The surface this nanobody covers is formed mostly by helices, with adjoining loops and strands, and it mixes aromatic and charged side chains. It belongs to the target, a restriction system protein with an Mrr-like N-terminal domain, from Actinomycetes. All structures and binding effects described here are computed, and none are measured.

Target sequence: MVGKEVLKQWLVEALSELGGSAHHVRIAERIWAVHEGELRAAGDLFYTWQYDLRWAAQLLRNEGYLQKIDGRSKGIWNLTEAGRMSSSVSATEAIHIEGHVE

Starting nanobody: QVQLQESGGGLVQPGGSLRLSCAASGRLFGDYAMSWFRQAPGKEREFVAVALSGGGRKFYADSVQGRFTVSRDDAKNTVYLQMNSLKPEDTAVYYCAITEPDDFDFEPKYWGQGTQVTVSA

In silico complex, binder last:
């Protein structure tokens, strides 16, 4: 059963498939299309995961994989160059998921 | 209009502990999140921890995981940050912040003035 720790990886994965820039609703739709089975089996995360994406996004911003919010395009999340390169990881290393749940 | 007042910063040796507090005054609605950010000299402000409303759900930056604990007292509209095993890298101005429940960008609307934490031998 997956916990909220996977959301960083899934967010980068989904955003990369959407071209590196997308509204968070589109990102959530993509995550659902790919990971529905895992989410349905995830207990409380099934109900919280869309809200928890905000936390995952903030961790990615700390790490330099997601651009910080600049106020111009509310709701639009953008990968940085580093984030784009991490999503093509078959040539490099996968993004490590390190979040802790309390 | 919401106002945030931080306290508890100071100078501490590596390995030491500090407890920050931040009291919110004013009218708050819904499932607002209370969070801590920090800004080290020469760096951009970064997320540290968040306490979501109503259930004790919490999230931490990887760099503080296992060493910091965020908590809140909703009766007092106060968020706390217990900082243990402090490292020189934790030296920063620490800011309390509130994000409204419908902000999916997680962009805080209200910020405190900041409190200095210095970790030095």
């Amino acid at each position: 059963m997956v916990g909220k720790e996977v959301l960083k990886q899934w967010l980068v994965e989904a955003l990369s498939e959407l071209g590196g820039s997308a509204h968070h609703v589109r990102i959530a739709e993509r995550i659902w299309a790919v990971h529905e089975g895992e989410l349905r089996a995830a207990g409380d995360l099934f109900y919280t995961w869309q809200y928890d994406l905000r936390w995952a996004a903030q961790l990615l911003r700390n790490e330099g994989y997601l651009q910080k919010i600049d106020g111009r395009s509310k709701g639009i999340w953008n990968l940085t160059e580093a984030g784009r390169m991490s999503s093509s990881v078959s040539a490099t290393e996968a993004i490590h998921i390190e979040g802790h749940v309390e | 209009q919401v106002q945030l007042q931080e306290s508890g910063g100071g100078l501490v040796q590596p390995g030491g502990s500090l407890r920050l507090s931040c009291a919110a005054s004013g009218r708050l609605f819904g499932d607002y999140a209370m969070s801590w950010f920090r800004q080290a000299p020469g760096k951009e402000r970064e997320f540290v921890a968040v306490a979501l409303s109503g259930g004790g759900r919490k999230f931490y930056a990887d760099s503080v995981q296992g060493r910091f604990t965020v908590s809140r007292d909703d009766a007092k509209n106060t968020v706390y940050l217990q900082m243990n095993s402090l490292k020189p890298e934790d030296t920063a101005v620490y800011y309390c912040a509130i994000t409204e429940p419908d902000d999916f960008d997680f962009e805080p609307k209200y910020w405190g003035q900041g409190t200095q934490v210095t970790v030095s031998a």

Numbering is sequential along each chain, with no antibody scheme. Every mutation is in the binder, and each mutant is compared with the template, the best design so far.

How would you describe the predicted impact of G56->D + F104->L on binding?

Result: Positive, most likely. Binder position 56, in CDR2, has no steady contact with either side chain. In CDR3, phenylalanine lay against target H24 and R54, whereas the smaller leucine rests on target K74. Binder A33 and T99 also reach target W55, so the benefit may come from a resettled interface. Both mutations enter the template.

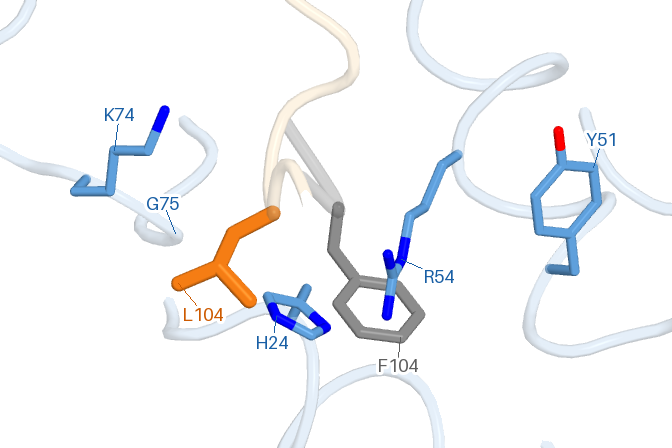
F104->L near target H24, R54 and K74, with the old side chain gray, the new one orange and target residues blue. These views use one predicted model apiece and draw its polar contacts as dashes; some don't hold up in repeat predictions, and the text doesn't count them.

True or false: A33->V + D105->I would boost predicted affinity.

Result: False; it falls sharply. CDR1 position 33 touches target W55 either way. In CDR3, aspartate formed a salt bridge with target K74 and hydrogen bonds to target W77 and the G75 backbone. Isoleucine fills space nearby but can make none of these bonds, a plausible cause of the loss.

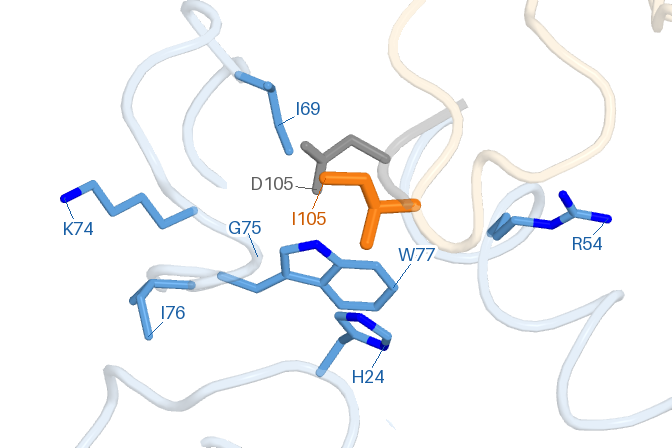
D105->I with target K74, G75 and W77.

Could you tell me whether F59->M + L104->Y improves modelled affinity?

Result: No, it drops steeply. Methionine keeps the CDR2 phenylalanine's contacts with target K4, D52 and W55, though a flexible chain may fit them less snugly than a flat ring. Tyrosine at 104 leaves target K74 for H24 and R54, and binder D103 loses its backbone hydrogen bond to that arginine.

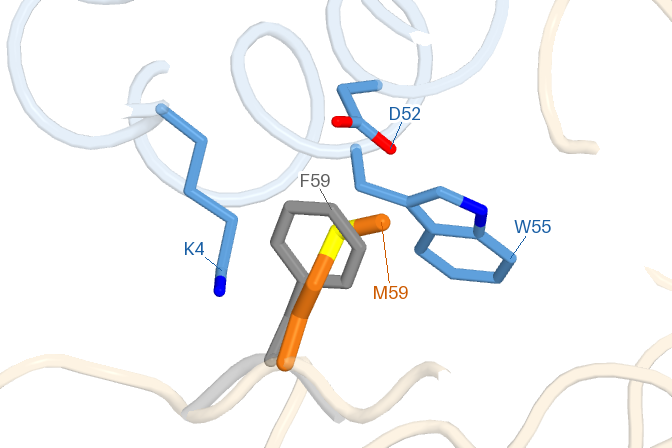
F59->M with target K4, D52 and W55.

Is L104->T + E107->F predicted to bind more strongly than the template, or more weakly?

Result: More weakly. Threonine gives up target K74 and only grazes H24 and G75. Further along CDR3, glutamate hardly reached target I69, while phenylalanine lies against target D70 and G71. That added contact may not repay the bonds lost from binder D103 to target R54 and K74, and from binder D105 to target W77.

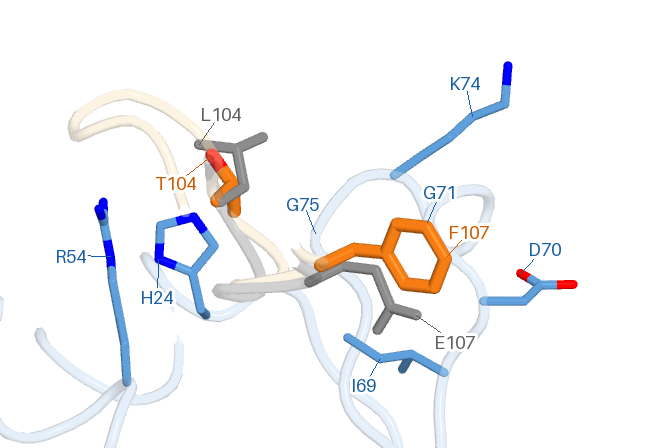
L104->T + E107->F with target H24, I69, D70, G71 and K74.

What is the expected binding outcome of F59->L + L104->F?

Result: Probably much diminished binding. Leucine at 59 keeps target W55 but loses K4 and D52, suggesting that it covers too little surface. Phenylalanine at 104 returns to target H24 and R54, and the salt bridge from binder D103 to target K74 disappears.

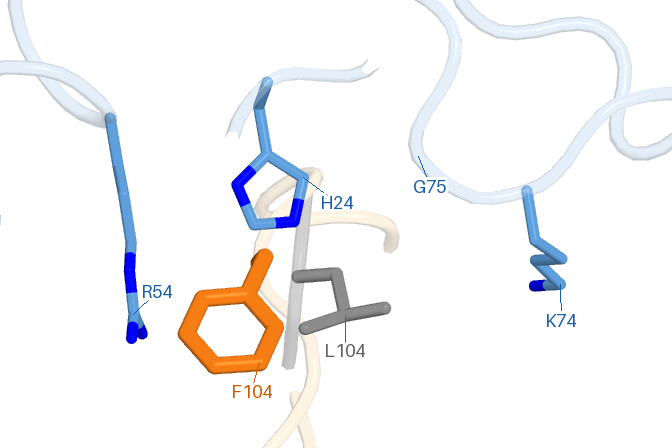
L104->F with target H24, R54 and K74.

How would you describe the predicted impact of L52->A + E107->Y?

Result: Negative, most likely. The CDR2 leucine touched target Y51 and W55, but alanine reaches only Y51, probably leaving the tryptophan less covered. Tyrosine at 107 spreads over target I69, D70 and G71. As with phenylalanine there, binder D103 loses its bonds to target R54 and K74, so a ring at 107 may displace CDR3.

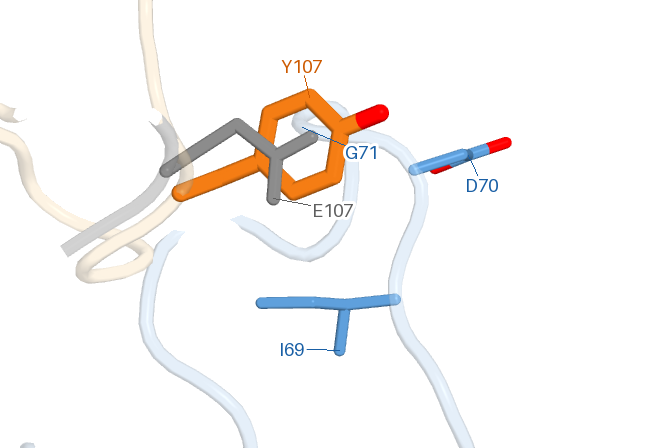
E107->Y with target I69, D70 and G71.

True or false: K58->T + L104->W would raise computed affinity.

Result: False; it goes down. CDR2 position 58 bonds to target K4 through the backbone, and threonine preserves this. Tryptophan trades target K74 for H24, Q50, Y51 and R54, while binder F106 loses target Y51. The large ring may be crowding its neighbor.

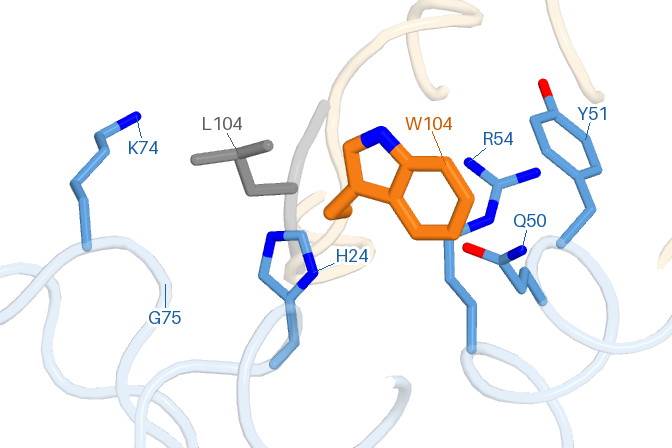
L104->W with target H24, Q50, Y51 and R54.

Could you say whether K58->T + F106->L improves predicted affinity?

Result: Yes, it improves. Position 58 again keeps its backbone bond to target K4, and removing a positive charge near that lysine may help. In CDR3, leucine retains phenylalanine's contacts with target R54 and W55 but loses Y51 and a backbone hydrogen bond to target Q58. The contacts alone do not explain the gain. Both mutations join the template.

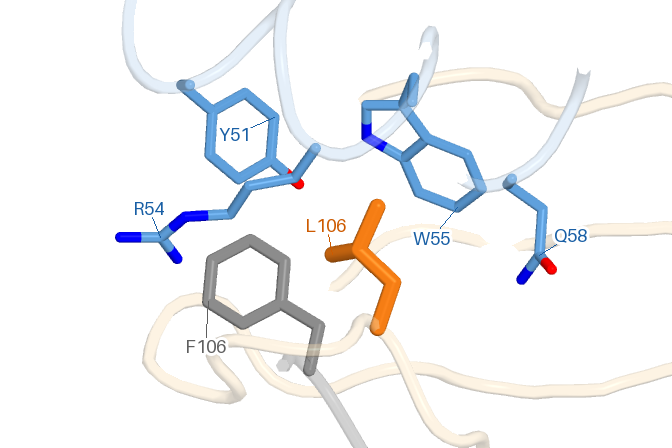
F106->L with target Y51, R54, W55 and Q58.

Which better describes F59->R + L106->V in the model: a stronger binder or a weaker one?

Result: A far weaker one. The mutant cannot be placed reliably on the target, so its contacts are unknown. Both replaced side chains lay against target W55. Arginine would bring positive charge near target K4, and valine has less reach than leucine; either could be costly.

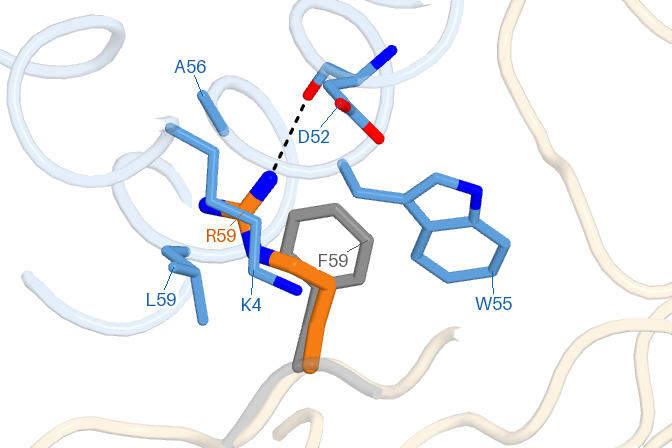
F59->R with target K4, D52 and W55.

What binding outcome is expected of L52->K + T58->D?

Result: Probably a large loss. Lysine keeps target Y51 and gains a salt bridge with target D52, but abandons W55. Aspartate at 58 retains the backbone bond to target K4. An exposed salt bridge may be a poor substitute for hydrophobic contact with tryptophan.

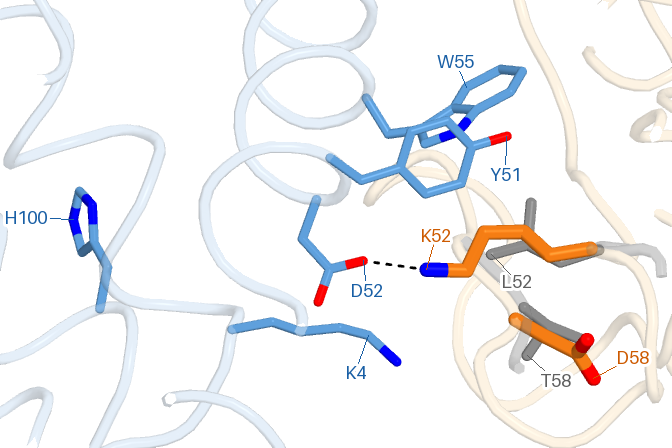
L52->K + T58->D with target K4, Y51, D52 and W55.

How would you describe the predicted impact of D103->P + D105->E?

Result: Strongly negative, most likely. No dependable binding arrangement emerges. In the template's CDR3, D103 makes a backbone hydrogen bond to target R54 and a salt bridge with K74, while D105 bonds to target G75 and W77. Proline removes a charge and constrains the backbone, and glutamate may be too long for the bonds aspartate made.

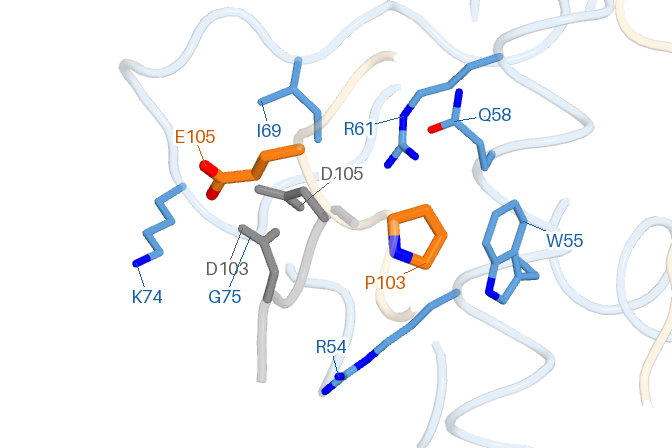
D103->P + D105->E with target R54, K74 and G75.

True or false: L52->F + L106->M would boost modelled affinity.

Result: False; it declines. Phenylalanine touches target Y51 and W55, just as leucine did. Methionine keeps target R54 and W55, adding Y51 and a backbone bond to target Q58. These extra contacts leave the decline unexplained, although a bulkier residue at 52 could strain the fit.

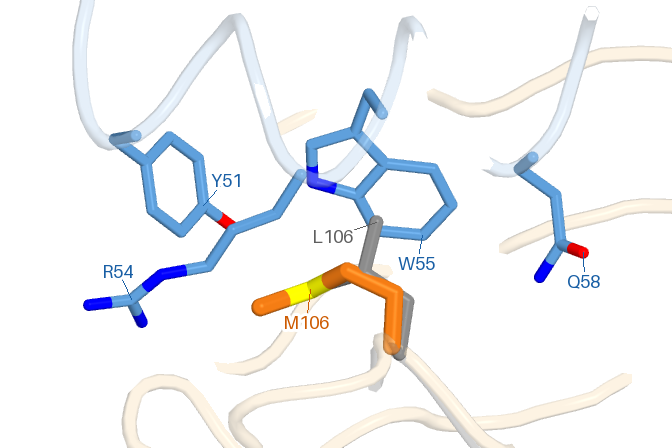
L106->M with target Y51, R54, W55 and Q58.

Can you tell me whether T58->S + L106->Y improves predicted affinity?

Result: No, it drops greatly. Serine preserves the backbone bond to target K4. Tyrosine holds target R54 but loses W55, and the hydrogen bonds from binder D103 to target R54 and binder D105 to target W77 vanish. Since phenylalanine reached W55 from this position, the added hydroxyl may be hard to accommodate.

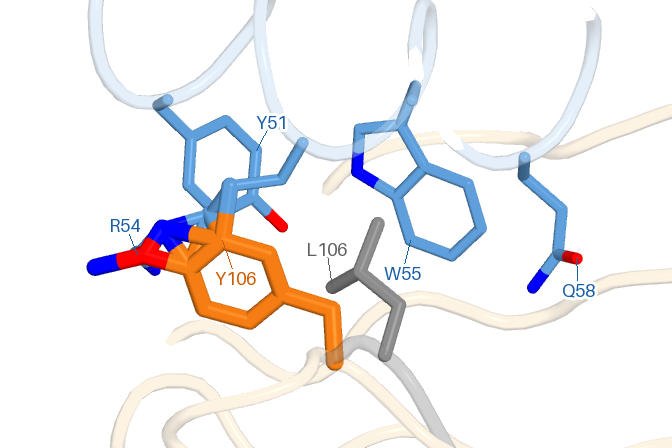
L106->Y with target R54 and W55.

Is T58->A + L106->G expected to be a stronger binder or a weaker one?

Result: A much weaker one. Alanine also maintains the backbone bond to target K4. Glycine, lacking a side chain, merely skims target R54, W55 and Q58. It probably leaves a gap where leucine sat and loosens the loop.

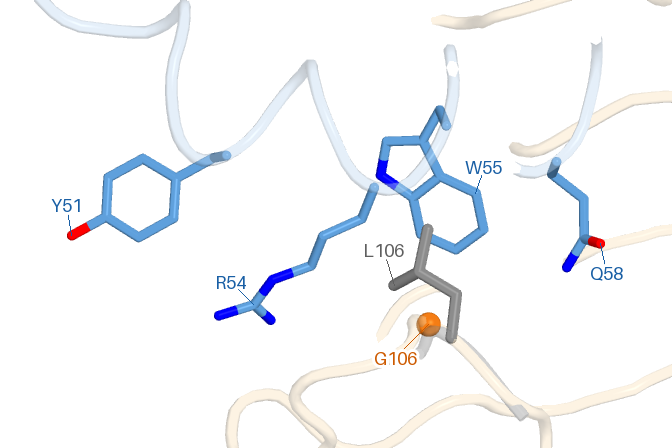
L106->G with target R54, W55 and Q58.

What is the expected binding outcome of T58->I + F59->L?

Result: Probably greatly diminished binding. Isoleucine at 58 loses the backbone bond and scarcely meets target K4. Leucine at 59 touches target W55 and L59 but again gives up K4 and D52. Together the mutations seem to loosen CDR2's hold on the target's first helix.

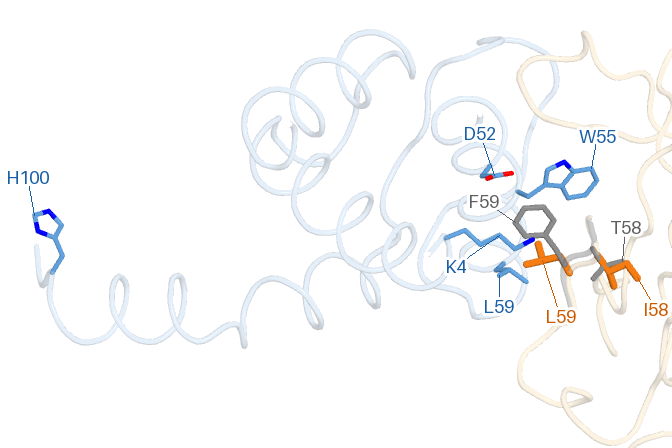
T58->I + F59->L with target K4, D52, W55 and L59.

How would you describe the predicted impact of T99->I + L104->E?

Result: Positive, most likely. In CDR3, threonine only brushed target W55, whereas isoleucine settles against it. Leucine at 104 lay on target H24 in this template, and glutamate keeps that contact while adding a hydrogen bond. Binder L106 also gains a backbone bond to target Q58. Both new side chains suit their partners, so neither can take sole credit. Both are kept.

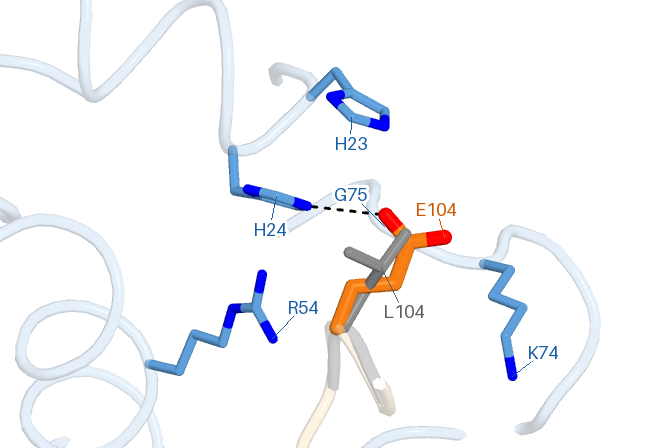
L104->E with target H24, R54 and K74.

This last mutant is the best design overall and is predicted to bind far better than the start, with a confidently modelled interface. It carries G56->D + K58->T + T99->I + F104->E + F106->L.

Final nanobody: QVQLQESGGGLVQPGGSLRLSCAASGRLFGDYAMSWFRQAPGKEREFVAVALSGGDRTFYADSVQGRFTVSRDDAKNTVYLQMNSLKPEDTAVYYCAIIEPDDEDLEPKYWGQGTQVTVSA

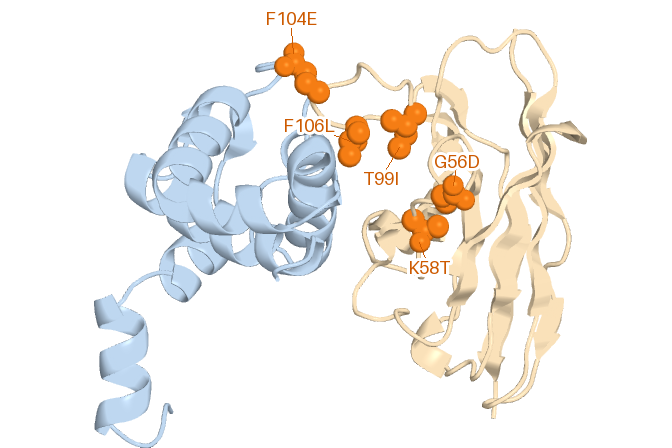
The final complex, with the target pale blue, the binder pale orange and side chains that differ from the start as orange spheres.

Because the mutations came in pairs, preferences at single positions are inferences. The predictions favor a hydrophobic cluster around target W55, made of binder F47, V50, L52, F59, I99 and L106. Phenylalanine suits position 59, where it also spans target K4 and D52, while medium-sized aliphatic side chains suit 52, 99 and 106.

Around that cluster, the predictions favor well-placed polar groups: binder D105 bonded to target G75 and W77, E104 to target H24, and the backbones of D103 and T58 to target R54 and K4. Salt bridges from binder R57 to target D52 and binder D62 to target K8 persist from the start, though neither residue was varied. The predictions discourage replacing F59 or D105, introducing rings at 104 or 107, and uncovering target W55 with alanine or lysine at 52, or glycine or tyrosine at 106.